Designing a minibinder for a Paenibacillus KTSC domain protein

The target is a KTSC domain-containing protein from Paenibacillus, and the sequence used here may be just one domain of it.

Target sequence: MMIRLNEYRYKEEYTYHLLQSLKNGEAEVFRKDFQELHPSDRAHFFLELSESGRCRVYSVLSPGEFGELYAELTSGMQTRCMQELNRPPAAQMLNKSG

Starting binder, 93 residues: SERAELIKEVKEAIKEAQEANEAAGGSESPEAIKKNKRLLRLLEKLIKVLKDPALREWLAYWLAMFAAAVKLGQTKPALEQLQIAIDNIERSQ

The site is mostly helical, taking in target Y58, P63, F66, G67, Y70, A71, Q78, M82, Q83, L85 and N86, along with the loop residues L61 and S62. The binder faces it with helices 3 and 4. Every structure and outcome described here is computed, and none has been measured.

Each round mutates the best design so far, called the parent sequence. Residues belong to the binder unless marked as the target's.

1. What do A54D and M65E do when, on helix 3, A54 only grazes target M93 and M65 lies among target F66, Y70, M82 and L85? The variant scores far below the parent sequence and is dropped. No reliable complex is predicted. Burying a charge among hydrophobic side chains is a likely cause, though this round cannot separate the mutations.

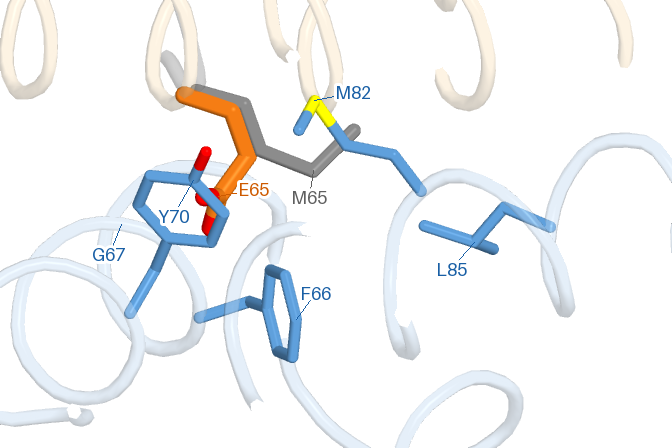
M65E laid onto the parent's pose near target F66, Y70, M82 and L85, with the old side chain gray, the new one orange and target residues blue. Dashes in these pictures mark polar contacts in a single prediction; the text follows the consensus of the predictions, so the two can differ.

2. Neither L55 nor A69, both on helix 3, has a steady partner on the target, so how do L55A and A69E fare? The pair scores above the parent sequence and is carried forward. E69 lies against target Y70 and hydrogen-bonds to it, while A55 just brushes target L94. Elsewhere, W58 gains target L85 and N86, and N88 hydrogen-bonds to target N86. Pairing a carboxylate with tyrosine plausibly helps, but neither mutation is tested alone.

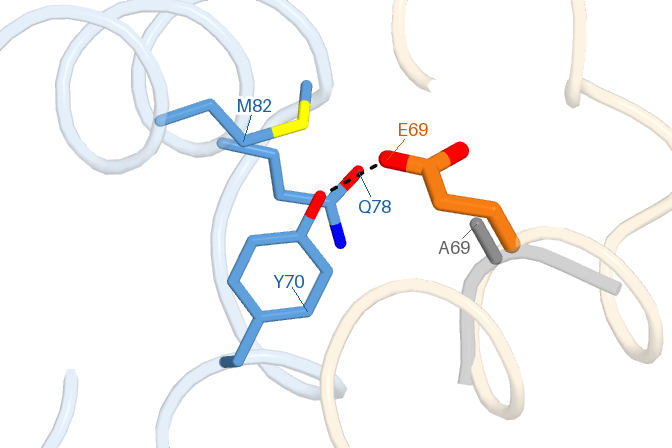
A69E with target Y70, Q78 and M82.

3. A85, on helix 4, has a backbone hydrogen bond with target N86; what follows from A85H? It scores far below the parent sequence. Histidine also hydrogen-bonds to target N86, but E57 loses target P63, and W58 and Y61 lose target M93. Despite some gains elsewhere, the larger side chain may disturb how the helices sit.

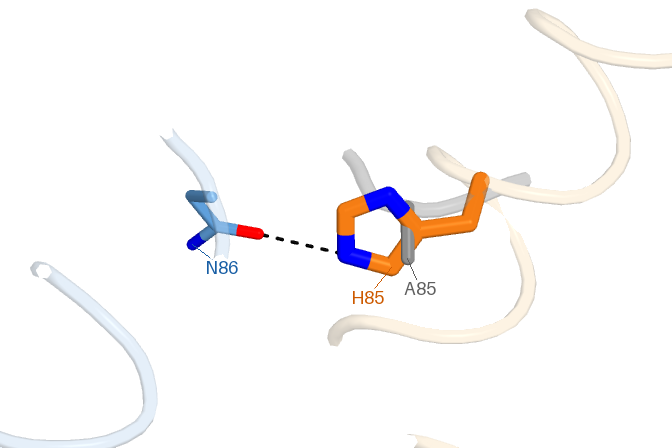
A85H beside target N86.

4. How does A85L, a nonpolar replacement for the same alanine beside target N86, compare? This too scores far below the parent sequence, and the binder cannot be placed with confidence. Since polar and nonpolar replacements both do badly, limited room is the likelier explanation.

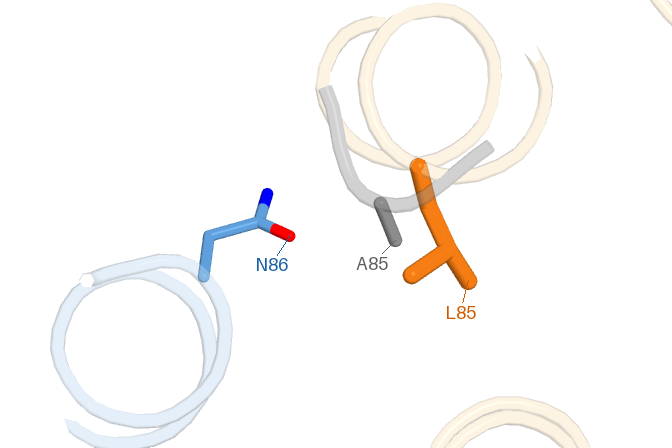
A85L beside target N86.

5. Y61, on helix 3, hydrogen-bonds to the backbone of target Y58 and L61 and touches target S62, P63, F66 and M93. What is the effect of Y61V? The score falls below that of the parent sequence. Valine keeps only target P63, probably because it is too short to span the surface the ring covers.

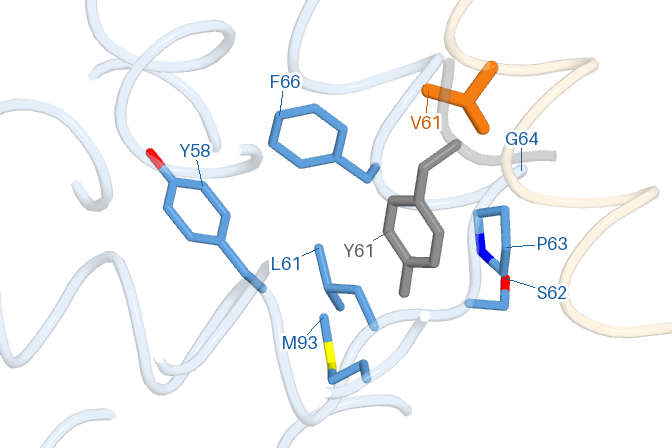
Y61V with target Y58, L61, S62, P63 and F66.

6. A55 brushes target L94, E57 rests on target P63 and M93, Q81 touches target M82 and Q83, and both Q81 and N88 hydrogen-bond to target N86. What comes of A55L, E57K, Q81L and N88D? The set scores below the parent sequence. The binder moves: L55 meets target P89, K57 hydrogen-bonds to the backbone of target S59 and L61, and D88 forms a salt bridge with target R87. L81 retains only target M82. The new contacts may not repay the hydrogen bonds lost at target N86.

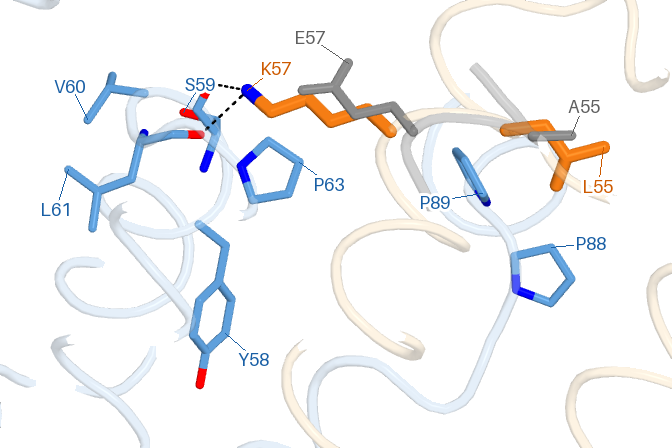
E57K and A55L with target S59, L61, P63 and P89.

7. What happens when Y61F removes the hydroxyl from the tyrosine that hydrogen-bonds to the backbone of target Y58 and L61? The result scores far below the parent sequence, with no dependable binding arrangement. In this sequence, at least, the hydroxyl seems to help locate the ring.

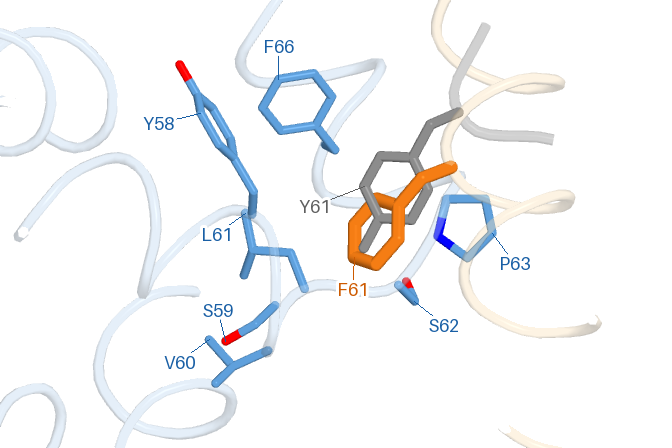
Y61F with target Y58, L61, S62, P63 and F66.

8. P53 has no steady target partner, E57 touches target P63 and M93, A64 skims target P63 and G67, and I84 rests on target N86. Where do P53S, E57A, A64D and I84A leave the design? They score far below the parent sequence, and the predicted placement is uncertain. Trimming two contacting side chains and adding a charge close to the target could each contribute.

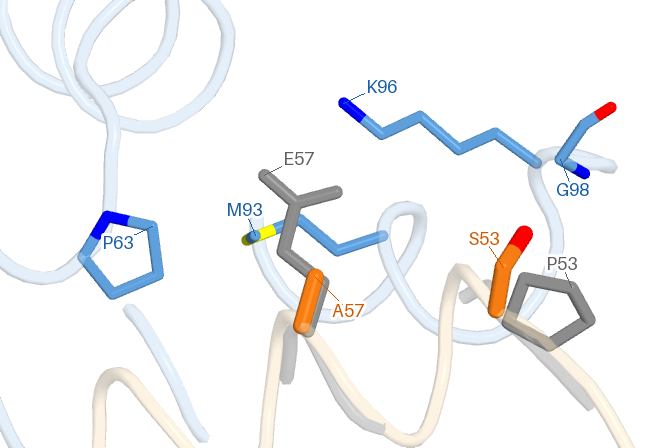
E57A and P53S laid onto the parent's pose, with target P63, M93, K96 and G98.

9. W62, on helix 3, lies against target M82 and N86; how does W62F change things? It scores above the parent sequence and takes its place. Phenylalanine keeps both partners and adds target L85, suggesting that the smaller ring fits this patch better. W58 gains a hydrogen bond to the backbone of target L85, though it loses target N86 and A91, and N88 gives up its bond to target N86.

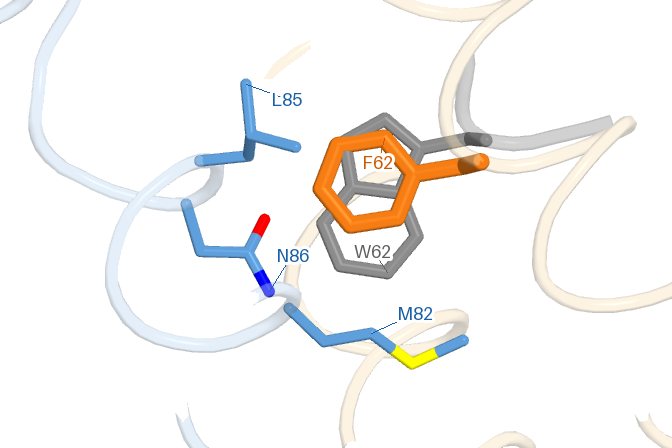
W62F with target M82, L85 and N86.

10. With W58 hydrogen-bonded to the backbone of target L85 and E69 to target Y70, what do W58T and E69R bring? Together they score far below the parent sequence and yield no trustworthy complex. Both bonds are put at risk, and the charge beside target Y70 is reversed, so the cost cannot be assigned to either mutation.

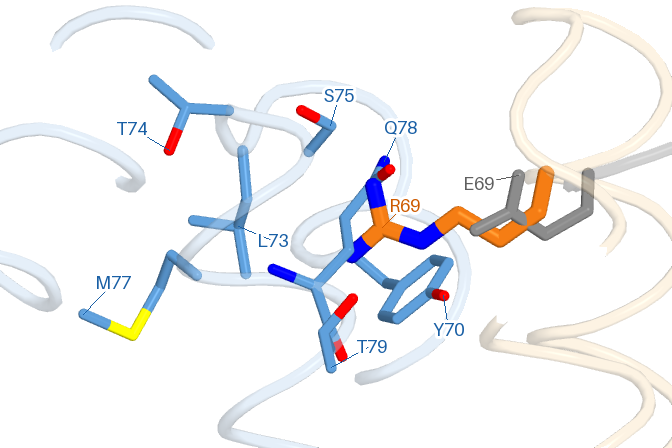
E69R laid onto the parent's pose, with target Y70, T74 and Q78.

11. Y61 covers target S62, P63 and F66 and bonds to the nearby backbone, E69 bonds to target Y70, I84 touches target N86, and A85 grazes it. How do Y61W, E69L, I84L and A85V perform? The combination scores far below the parent sequence, and the binder sits differently. W61 and L69 still touch the target but lack the old hydrogen bonds, L84 loses contact, and V85 remains marginal. Lost polar anchors and added bulk may both matter.

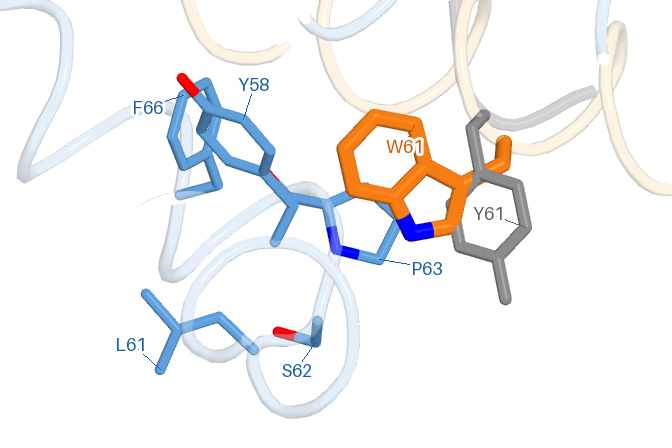
Y61W with target Y58, P63 and F66, the old binder laid onto the new pose.

12. What does M65E do by itself, replacing the methionine among target F66, Y70, M82 and L85? Alone, it scores far below the parent sequence, again without a credible complex. This supports the suspicion from round 1: a carboxylate would have to shed its water here with little to compensate.

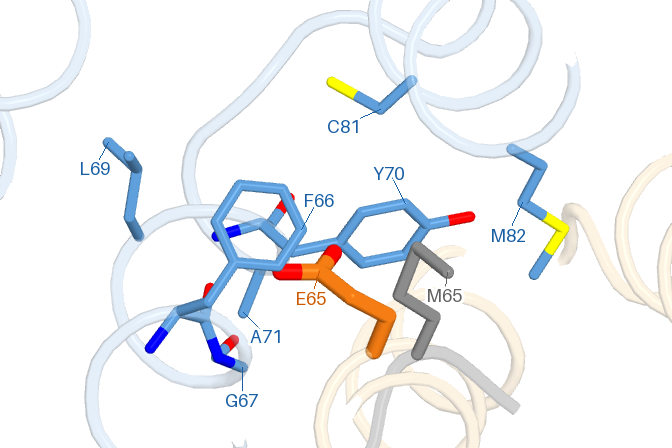
M65E laid onto the parent's pose, with target F66, Y70 and M82.

13. K34 and R41, on helix 2, have no steady target contact, while W58 bonds to the backbone of target L85 and Y61 to that of target Y58 and L61. What results from K34E, R41V, W58T and Y61F? This variant scores above the parent sequence, and all four mutations are kept. F61 nestles against target Y58, P63, F66 and L85, T58 only brushes target L85, and E34 and V41 stay off the interface.

The contrast with round 7 shows that context matters. Smaller neighbors at 58 and 62 may let F61 settle onto the hydrophobic surface, but no variant isolates that effect.

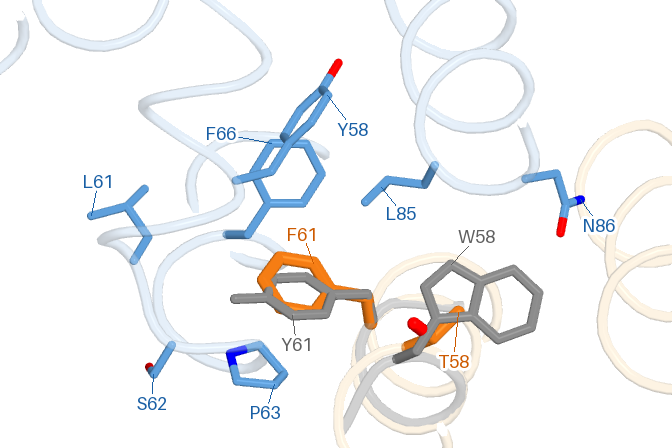
Y61F and W58T with target Y58, P63, F66 and L85.

14. N88, on helix 4, now only skims target N86, so what does N88E do? It scores below the parent sequence. E88 has no steady target partner, while A78 and Q81 regain target M82 and Q83, respectively. These contacts do not explain the decline.

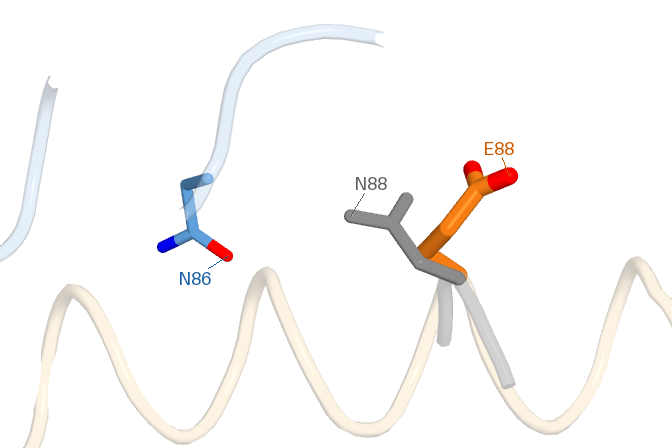
N88E near target N86.

15. E57 touches target P63, and there are faint contacts from L72 to target A71 and Q78, A78 to target M82, and A85 to target N86. How do E57V, L72V, A78E and A85I turn out? They score far below the parent sequence. The binder repositions, with V57 on target L94, V72 out of contact and I85 still marginal. E78 hydrogen-bonds to target Y70, while E69 switches to target Q78. Competition between the glutamates is possible, as is crowding at 85.

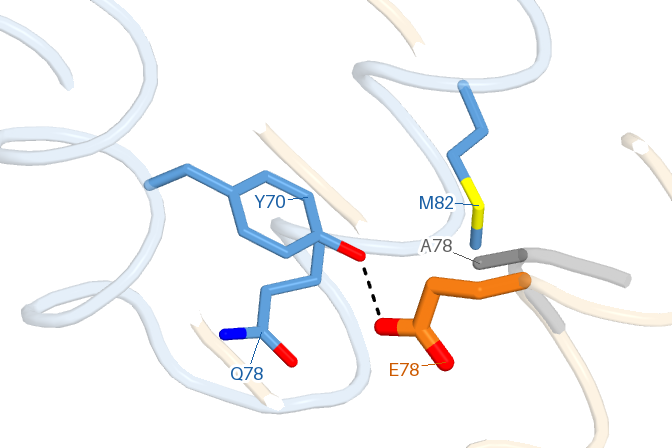
A78E with target Y70, Q78 and M82.

16. F61 and M65 share target F66 and L85, E69 bonds to target Y70, and the loop residue Q74 grazes target Q78. What is the outcome of F61T, M65T, E69L and Q74N? The design scores far below the parent sequence, and no convincing complex emerges. Two short threonines probably leave the hydrophobic patch unfilled, and leucine cannot make the glutamate's hydrogen bond.

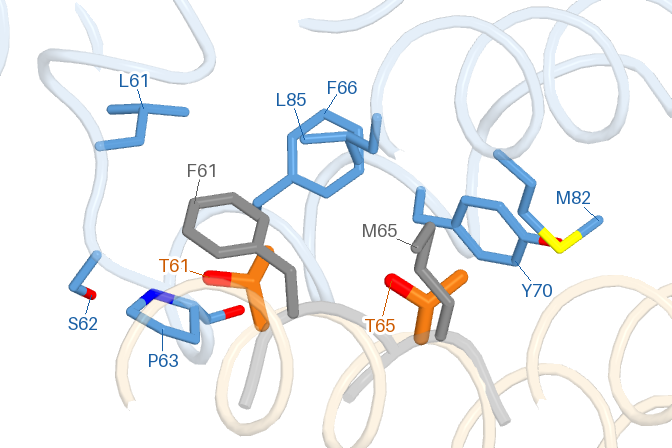
F61T and M65T laid onto the parent's pose, with target P63, F66, Y70, M82 and L85.

17. What does A54G do at a helix 3 position with no steady target contact? It scores about level with the parent sequence, which is retained. Glycine makes no steady contact either, so the methyl group appears to matter little.

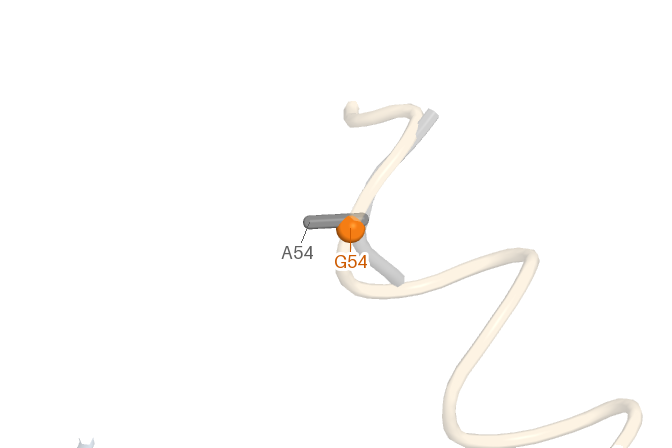
A54G, with no target residue close enough to be drawn.

18. A78, on helix 4, just reaches target M82; how does A78I fare? Its score roughly matches that of the parent sequence, so alanine stays. Isoleucine rests more fully on target M82, but E57 loses target P63, and the two changes may offset each other.

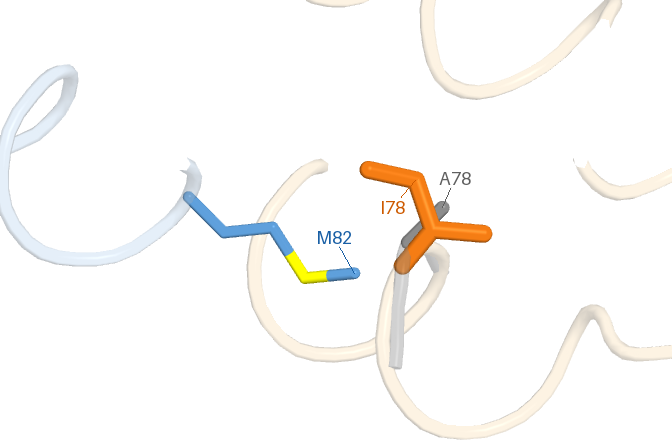
A78I beside target M82.

19. F61 contacts target Y58, P63, F66 and L85, so what happens with F61W? Tryptophan scores far below the parent sequence. It keeps those partners and adds target L61 and S62, while E57 loses target P63. The bigger ring may strain the fit, although the contacts alone do not account for so large a drop.

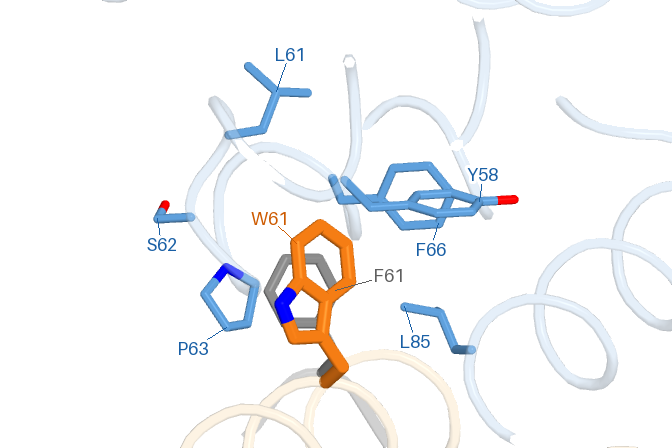
F61W with target Y58, L61, S62, P63, F66 and L85.

The best design is the one from round 13, carrying K34E, R41V, L55A, W58T, Y61F, W62F and A69E. It scores far above the starting binder, and its interface is predicted with confidence.

Final sequence: SERAELIKEVKEAIKEAQEANEAAGGSESPEAIEKNKRLLVLLEKLIKVLKDPAARETLAFFLAMFAAEVKLGQTKPALEQLQIAIDNIERSQ

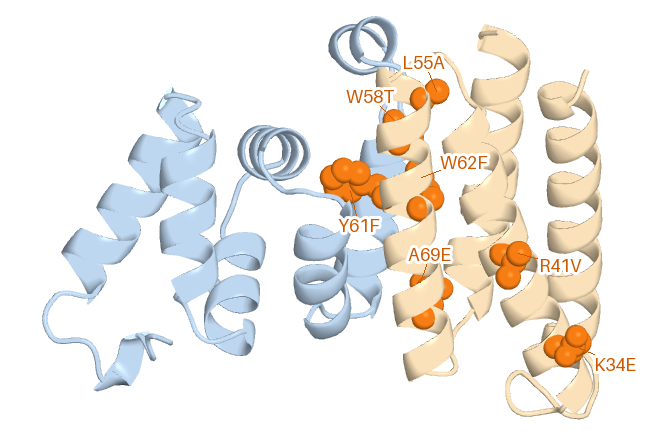
The whole final complex, with the target pale blue, the binder pale orange and side chains that differ from the start shown as orange spheres.

The predictions favor a hydrophobic center on helix 3. M65 lies among target F66, Y70, M82 and L85, and phenylalanine is preferred to tryptophan at 62, against target M82, L85 and N86. Position 61 suits a single aromatic ring over target P63 and F66: tyrosine in the earlier designs, and phenylalanine in the later setting that includes T58 and F62.

Around that center, the favored design keeps E57 and A60 on target P63 and A68 on target Y70. E69 hydrogen-bonds to target Y70, Q81 hydrogen-bonds to target N86, and I84 rests against the same asparagine, though none of these positions is tested alone.

The predictions argue against glutamate at 65 or 88, valine or tryptophan at 61, and bulky replacements for A85. Additional contacts do not by themselves improve predicted binding, and a mutation that fares badly in one sequence can belong to a better design once other residues change.